# Antibody Fv variants against vaccinia virus protein A33

Target, A33: STTQYDHKESCNGLYYQGSCYILHSDYQMFSDAAANCTAESSTLPNKSDVMITWLIDYVEDTWGSDGNPITKTTSDYQDSDVSQEVRKYFCVKTMN

Starting Fv: VH: QVQLVQSGPEVKKPGTSMKISCKASGFLVDINSLQWVRQARGQRLEWIGWIKIERGRTNYAQKFQERVTITRDMSTSTAYMELSSLRSEDTAVYYCAAGGLFGELYGYWGQGTLVTVSS VL: DIQMTQSPSSLSASVGDRVTITCRASQSIYDILNWYQQKPGRAPKLLIYAADILASGVPSRFSGSGSGTDFTLTISSLQPEDFATYYCQQSFDYPYTFGQGTKLEIK

Folding the sequences together gives this model.
């Protein structure tokens, strides 16, 4: 079948509303993580897409598409200098 | 699959501290976060806080903020929860709960640890 | 804190019945709602997350629905092993909070 259920079963990661969030366990600086996702026809998660969903509990503290670690909207994020940090990250792609 | 094994029951006097361990059968690095909840007899479950395993970042319910410390030791695959200034109302079964990095995130619970604080 | 209210507090039913349990949040939690089953003396077991996604290994007779403030757990054909207390939990905002529970008893 070509339905949403087929897309969910094809996602080797976290599936939400037609998109597949695939964890990359390698630690990368933001720019390298973003480039790795682009090489897979994917992007880093957008904070606004995930912060009001159950996904927030998985993607919190991983790279977001804006260059910052993803945090909950009610949290005060006080990391001192994220530009030199390496973090795990998710790459997100829309399932066809 | 991950199994979580907690330390044994404790009997404590008011004003003292307790520290419960939660050992993962696999590697702790394969767990995204670990939560602590408690349940007094006949009461609903009460969330205490969590620890994100990778960086050790914590978040505590405000009710417990001044008395609780959640930590983890990556080398022993063990998380800990310490609660200080114990009171009789802290008598409860304490659970750790965790999920992995992929899809199986909500099904791993420790067996529970009964902590009794005698008045 | 976000208050979670379950209804009913207890329920008697027979094997084979369709059972519905509801959970209401004091403010919108979108779809960030979990359902758990707990038997006496045992740890809770995750049944449903994200309001309607079945956890691994959970029988398909369990289902969840709802978003915003009103949520439902349904058991389509009750089995002997389903007699337990059921809890909802929101994980949208701190502190995460649980409902008071719904005890499901054999008739």
């Amino acid at each position: 079948s070509t339905t949403q259920y087929d897309h969910k079963e094809s996602c080797n990661g976290l599936y939400y509303q037609g998109s597949c969030y695939i964890l990359h366990s390698d630690y990368q600086m933001f720019s390298d993580a973003a480039a790795n996702c682009t090489a897979e026809s994917s992007t880093l998660p957008n904070k606004s897409d995930v912060m009001i969903t159950w996904l927030i509990d998985y993607v919190e503290d991983t790279w977001g598409s804006d260059g910052n670690p993803i945090t909950k909207t009610t949290s005060d994020y006080q990391d001192s200098d994220v530009s030199q940090e390496v973090r795990k990250y998710f790459c997100v792609k829309t399932m066809n | 699959q991950v199994q979580l094994v907690q330390s044994g029951p404790e009997v404590k006097k008011p004003g003292t501290s307790m520290k419960i361990s939660c050992k993962a059968s696999g590697f702790l690095v394969d767990i995204n976060s670990l939560q602590w909840v408690r349940q007094a007899r006949g009461q609903r479950l009460e969330w205490i806080g969590w620890i994100k395993i990778e960086r050790g970042r914590t978040n505590y319910a405000q009710k417990f903020q001044e008395r609780v410390t959640i930590t983890r030791d990556m080398s022993t695959s063990t998380a800990y929860m310490e609660l200080s200034s114990l009171r009789s109302e802290d008598t409860a079964v304490y659970y750790c709960a965790a999920g992995g990095l992929f899809g199986e995130l909500y099904g791993y619970w420790g067996q529970g640890t009964l902590v009794t604080v005698s008045s | 804190d976000i208050q979670m209210t379950q209804s009913p507090s207890s329920l008697s039913a027979s094997v084979g019945d369709r059972v519905t349990i509801t959970c209401r949040a004091s403010q919108s939690i979108y779809d960030i709602l979990n359902w758990y089953q707990q038997k006496p003396g045992r740890a809770p077991k995750l049944l449903i997350y994200a309001a309607d996604i079945l956890a691994s290994g959970v029988p398909s007779r369990f289902s969840g629905s709802g978003s915003g403030t009103d949520f439902t757990l349904t058991i389509s054909s009750l089995q002997p092993e389903d007699f337990a207390t059921y809890y909802c939990q929101q994980s949208f905002d701190y502190p995460y909070t649980f409902g008071q529970g719904t005890k499901l008893e054999i008739k």

Numbering runs sequentially along each chain. Antibody residues are marked VH or VL, and unmarked residues belong to A33.

The site centred on a helical stretch bearing Trp54, Asp57 and Tyr58. VL contacted Ile52, Trp54, Asp57 and Lys72, while VH reached Leu23, Tyr27, Asp57, Tyr58, Glu60, Asp61 and Lys88. All structures and effects on binding described here were computed, not measured. Each variant was compared with the template, the best design up to that point.

Variant 1. VH Leu105 to Pro, in CDR-H3, left predicted affinity about the same. Proline packed against Tyr58 as leucine had, so the smaller ring appeared to do the same job. The starting Fv remained the template.

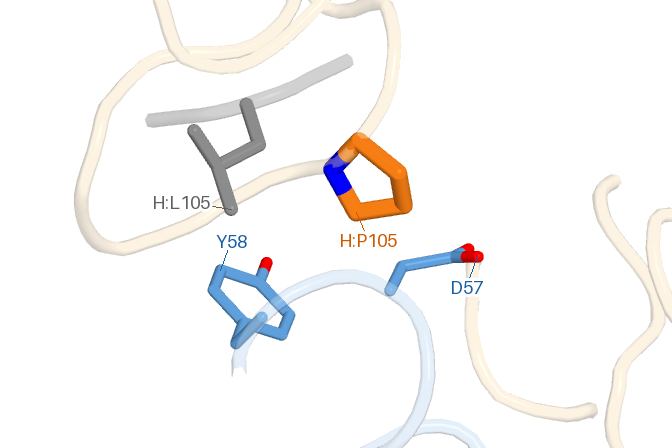
VH Leu105 to Pro near Asp57 and Tyr58, with the old binder laid onto the new pose and, as in all close-ups, the old side chain gray, the new one orange and target residues blue. These views use one predicted model apiece and draw its polar contacts as dashes; the description keeps to bonds found in a majority of the models.

Variant 2. VH Asn32 to Phe, in CDR-H1, made little difference to the modelled interaction and was not kept. A hydrogen bond to the Asp57 backbone gave way to packing against Leu23 and Tyr58, and the VH Val29 backbone bonded to Lys88. The gains and the loss may have cancelled.

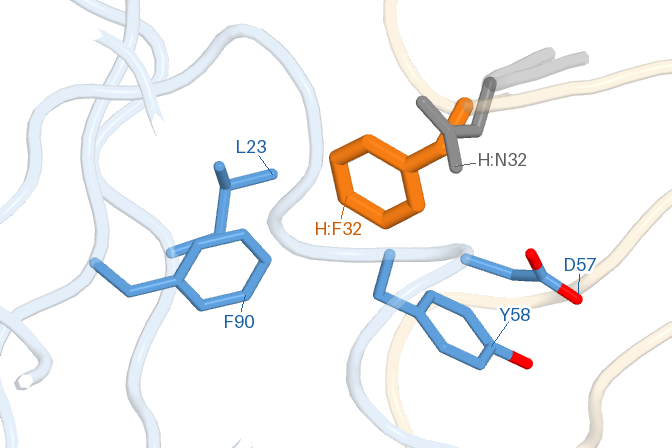
VH Asn32 to Phe, with Leu23, Asp57, Tyr58 and Phe90.

Variant 3. With VH Glu54 to Asp, in CDR-H2, predicted affinity increased. Aspartate kept the hydrogen bond to Tyr27 and the packing against Tyr27 and Lys88, and added a salt bridge to Lys88. The shorter side chain probably placed its charge better, outweighing the lost salt bridge between VH Lys52 and Glu60. This became the template.

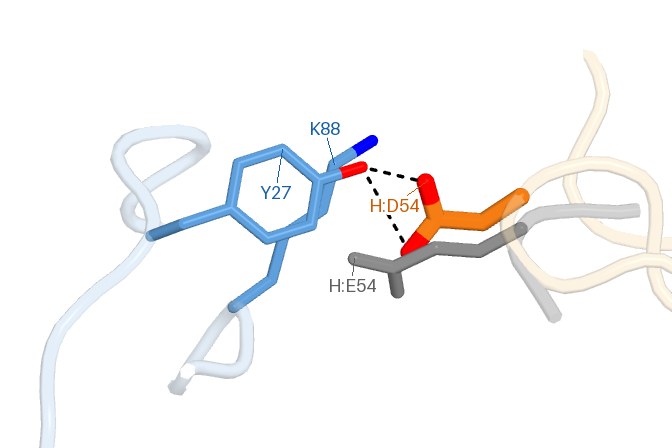
VH Glu54 to Asp, with Tyr27 and Lys88.

Variant 4. VL Tyr94 to Phe, in CDR-L3, was expected to give a stronger binder and was carried forward. Both rings lay against Lys72, so that contact did not explain the gain. Removing the hydroxyl may have let the neighbouring CDR-H2 settle: VH Arg55 gained a salt bridge to Asp61 and VH Lys52 a hydrogen bond to the Glu60 backbone, although contacts with Trp54 and Tyr58 were lost elsewhere.

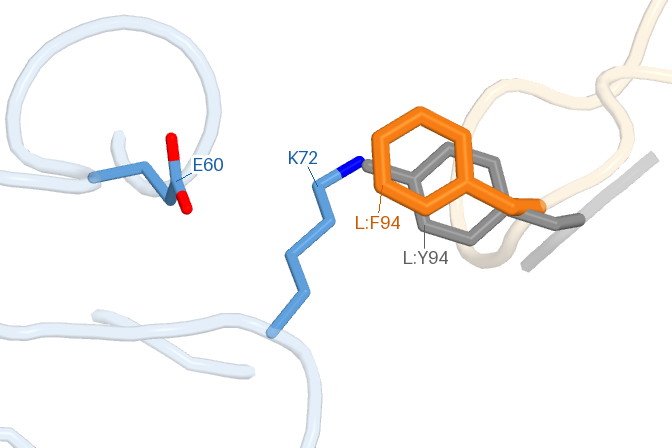
VL Tyr94 to Phe, with Glu60 and Lys72.

Variant 5. VL Ala50 to Leu, in CDR-L2, made the modelled interaction far weaker and was dropped. Alanine had sat against Trp54, where there may have been room for little more than a methyl group. The variant could not be placed reliably on A33, so crowding remained an inference.

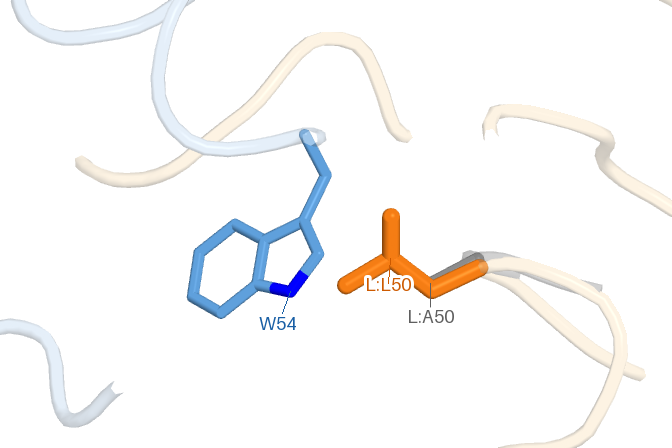
VL Ala50 to Leu beside Trp54, with the variant laid onto the earlier design's pose.

Variant 6. After VH Leu105 to Trp, the Fv was predicted to bind more weakly. The indole touched Trp54 as well as Tyr58, leucine's partner, but its bulk perhaps fitted poorly against the helix. Leucine stayed in the template.

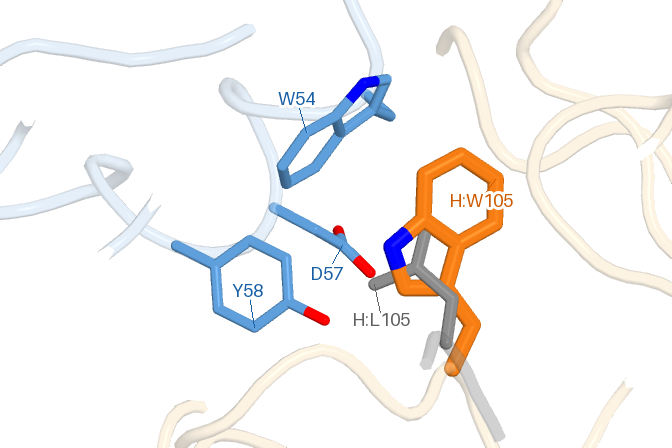
VH Leu105 to Trp, with Trp54, Asp57 and Tyr58.

Variant 7. VH Asn32 to Ile left predicted affinity essentially unchanged and was not adopted. Isoleucine preserved the packing that asparagine now made with Tyr58 but could not hydrogen-bond to the Asp57 backbone. As with phenylalanine, that bond seemed dispensable when a hydrophobic side chain took its place.

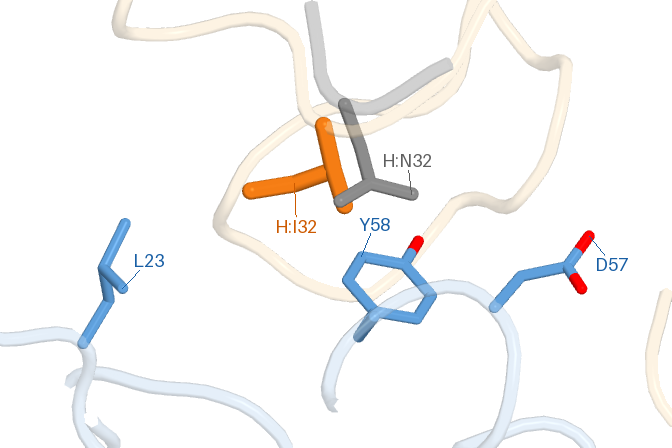
VH Asn32 to Ile, with Leu23, Asp57 and Tyr58.

Variant 8. VH Leu105 to Pro, now alongside VH Asp54 and VL Phe94, strengthened the modelled interaction and joined the template. Proline only grazed Tyr58, where leucine had packed, so direct contact did not account for the gain. Its ring restricts the backbone and may have steadied CDR-H3, though the neutral result in variant 1 suggested that any benefit depended on the rest of the Fv.

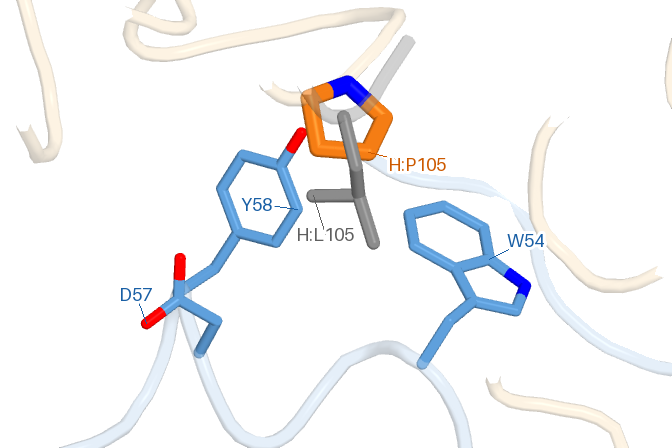
VH Leu105 to Pro, with Trp54, Asp57 and Tyr58.

Variant 9. Predicted affinity decreased sharply with VL Tyr96 to Trp, in CDR-L3, and tyrosine was retained. Its hydroxyl had hydrogen-bonded to both Asp57 and Lys72, whereas the indole merely rested against Asp57. The VL Ser91 backbone bond to Lys72 and the VH Arg55 salt bridge also disappeared, suggesting that the larger ring disturbed a wider polar network.

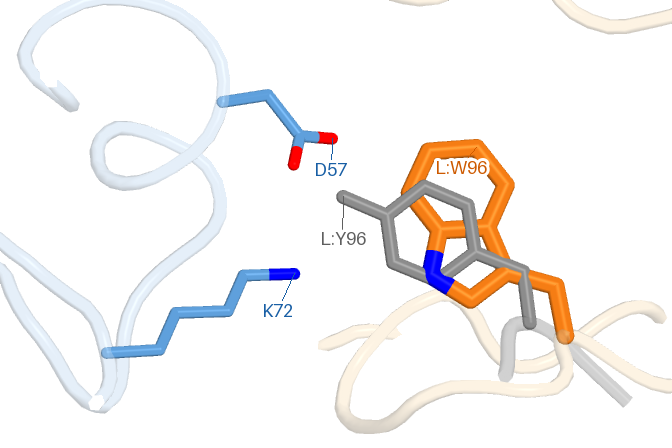
VL Tyr96 to Trp, with Asp57 and Lys72.

Variant 10. VH Arg55 to Gln, in CDR-H2, was expected to make a much weaker binder and was rejected. Glutamine packed against Asp61 and Arg87 but could not form arginine's salt bridge to Asp61. That pairing was apparently worth more than relief from the like charge of Arg87 nearby.

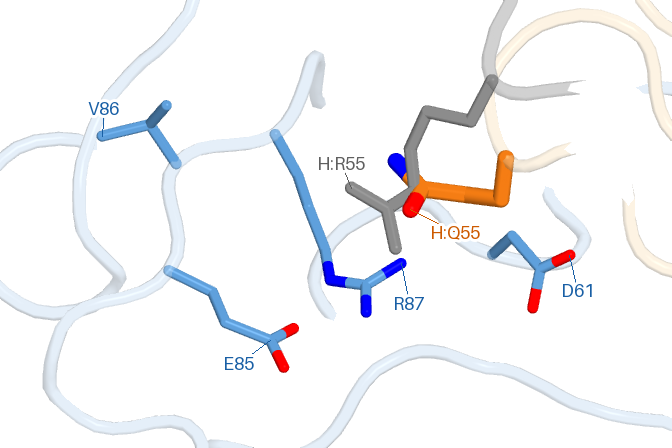
VH Arg55 to Gln, with Asp61, Glu85, Val86 and Arg87.

Variant 11. With VH Tyr106 to Arg, in CDR-H3, the modelled interaction became much weaker. A salt bridge replaced tyrosine's hydrogen bond to Asp57, but brought positive charge close to Lys72. The pose shifted, and VH lost contacts with Tyr58 and Asp61. Repulsion and the missing ring may both have contributed. The template stood.

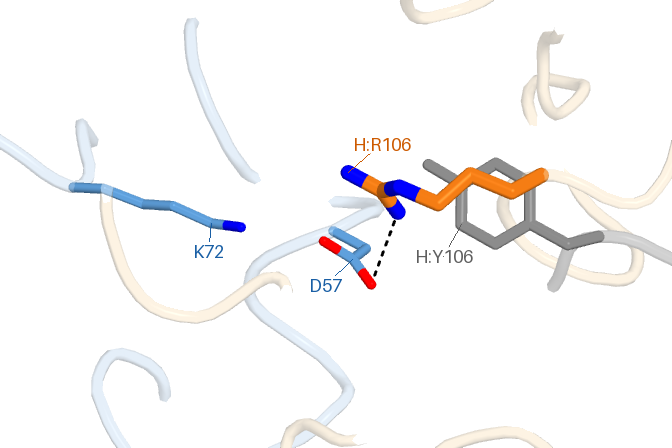
VH Tyr106 to Arg, with Asp57 and Lys72.

Variant 12. VH Tyr106 to Phe decreased predicted affinity and was set aside. Without the hydroxyl, the ring lost its hydrogen bond to Asp57 and hardly reached that residue, while the VL Phe92 backbone let go of Lys72. Taken with variant 11, this suggested that Asp57 was best met here by an uncharged donor.

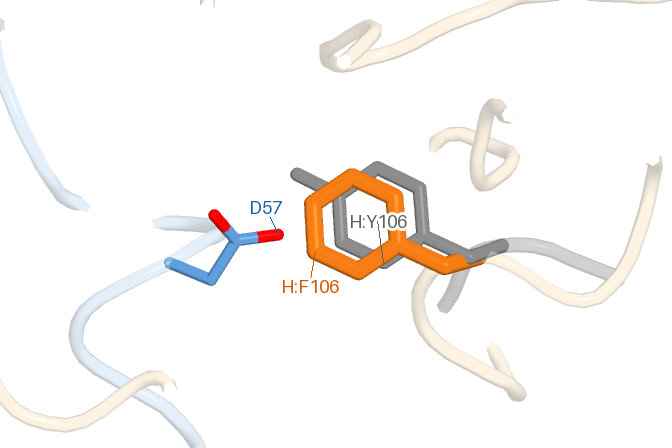
VH Tyr106 to Phe, with Asp57.

Variant 13. The reversion VL Phe94 to Tyr was predicted to bind far more weakly, so phenylalanine stayed. Tyrosine still packed on Lys72 and added a hydrogen bond to Glu60, yet VH Lys52, VH Arg55 and VL Phe92 lost polar contacts with Tyr58, Asp61 and Lys72, respectively. In line with variant 4, the hydroxyl seemed to unsettle the surrounding interface.

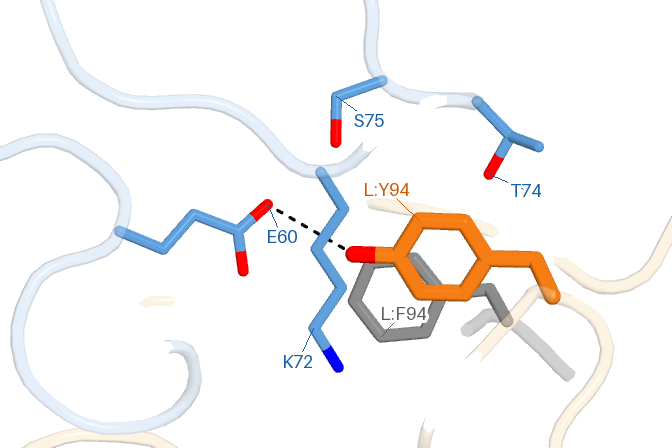
VL Phe94 to Tyr, with Glu60, Lys72, Thr74 and Ser75.

Variant 14. VH Asn32 to Lys caused a large decrease in predicted affinity and was discarded. Lysine lost the bond to the Asp57 backbone and made only marginal contact with Tyr58, and the VH Arg55 salt bridge broke. Since phenylalanine and isoleucine had been tolerated, the likely cost was an unpaired charge in a partly hydrophobic spot.

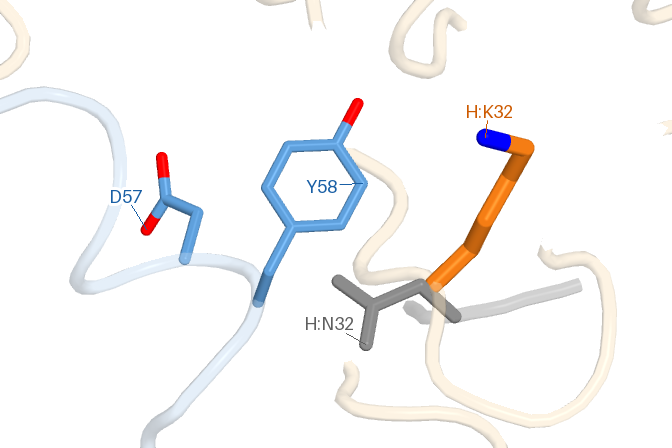
VH Asn32 to Lys, with Asp57 and Tyr58.

Variant 15. The modelled interaction weakened with VH Pro105 to Ala. Alanine's backbone hydrogen-bonded to Tyr58, which proline had only brushed, but neighbouring VH Tyr106 lost its bond to Asp57. Small size alone was apparently not enough, consistent with proline shaping the loop. Proline was kept.

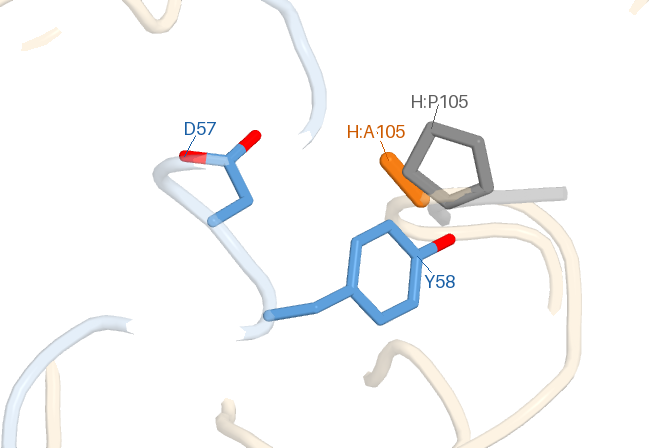
VH Pro105 to Ala, with Asp57 and Tyr58.

Variant 16. VL Asp31 to Ser, in CDR-L1, had no clear effect on predicted affinity, and the template was unchanged. Aspartate had only skimmed Tyr16, Ile52, Thr53 and Trp54, and serine made no consistent contact. This edge position seemed to contribute little.

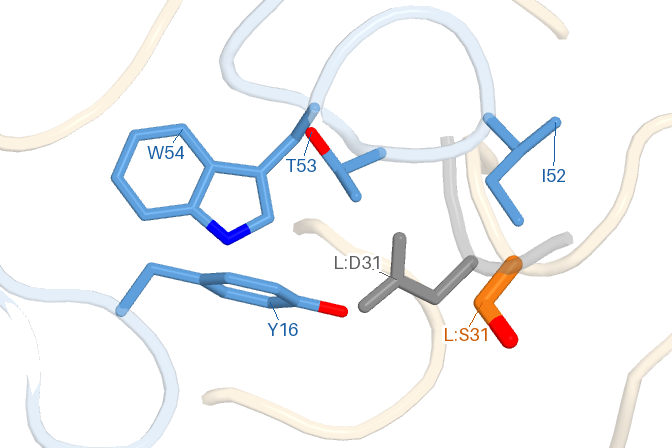
VL Asp31 to Ser, with Tyr16, Ile52, Thr53 and Trp54.

Variant 17. VL Tyr96 to Phe gave what was expected to be a weaker binder and was not taken forward. The ring packed against Lys72, but both hydrogen bonds were gone, as was that from VH Tyr106 to Asp57. With tryptophan also disfavoured, the tyrosine hydroxyl was probably the feature that mattered.

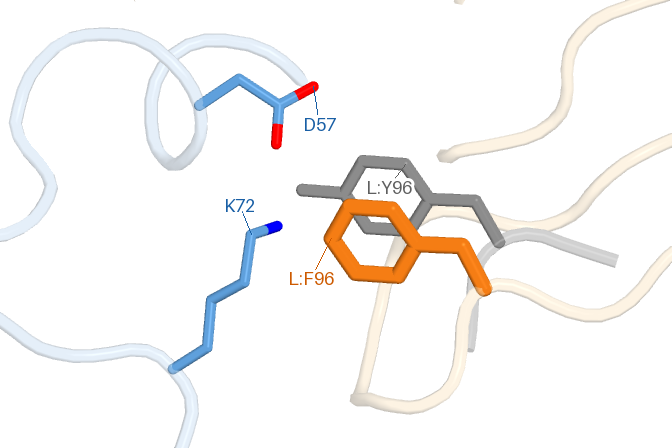
VL Tyr96 to Phe, with Asp57 and Lys72.

Variant 18. With VL Phe94 to Trp, the Fv was predicted to bind more tightly, and this became the template. The indole kept the packing on Lys72, plausibly offering the lysine a broader aromatic face without tyrosine's hydroxyl. Further away, VH Asp30 gained a salt bridge to Lys88 and VH Ile31 took over from VH Leu101 against Leu23, so the benefit may have been partly indirect.

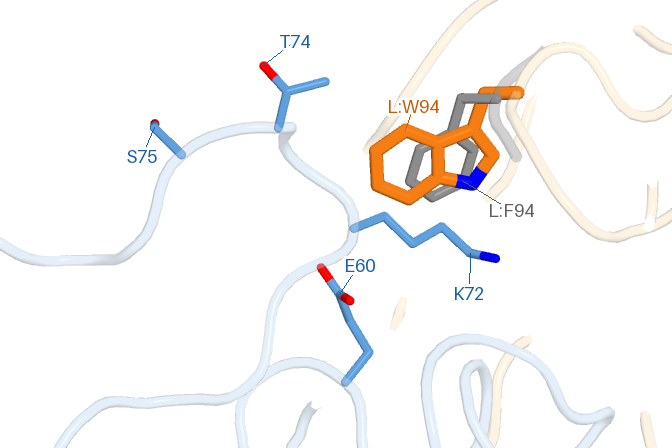
VL Phe94 to Trp, with Glu60, Lys72, Thr74 and Ser75.

Variant 18 was the best design overall, differing from the start by VH Glu54 to Asp, VH Leu105 to Pro and VL Tyr94 to Trp. Its predicted affinity was far higher, and its interface was modelled with confidence.

Final Fv: VH: QVQLVQSGPEVKKPGTSMKISCKASGFLVDINSLQWVRQARGQRLEWIGWIKIDRGRTNYAQKFQERVTITRDMSTSTAYMELSSLRSEDTAVYYCAAGGLFGEPYGYWGQGTLVTVSS VL: DIQMTQSPSSLSASVGDRVTITCRASQSIYDILNWYQQKPGRAPKLLIYAADILASGVPSRFSGSGSGTDFTLTISSLQPEDFATYYCQQSFDWPYTFGQGTKLEIK

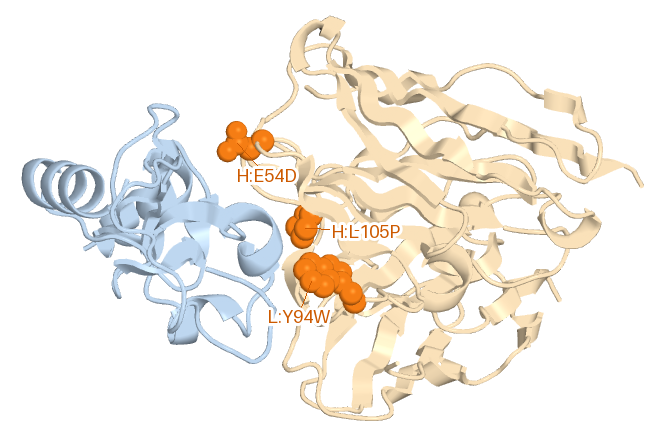
The final complex, with A33 pale blue, the Fv pale orange and the side chains that differ from the start as orange spheres.

Against A33, the predictions favoured tyrosine hydroxyls at VL 96 and VH 106 to engage Asp57, with VL Tyr96 also holding Lys72, and an aromatic ring without a hydroxyl at VL 94, preferably tryptophan. In CDR-H2 they favoured matched charges: a short acid at VH 54 for Tyr27 and Lys88, and arginine at VH 55 for Asp61. Beside Trp54 and Tyr58, they preferred alanine at VL 50 and, once the other substitutions were present, proline at VH 105. VH 32 tolerated hydrophobic residues, and VL 31 accepted serine. The predictions disfavoured extra bulk at VL 50, VL 96 or VH 105, positive charge at VH 32 or VH 106, and a new contact that came at the expense of the existing network around Asp57, Asp61 and Lys72.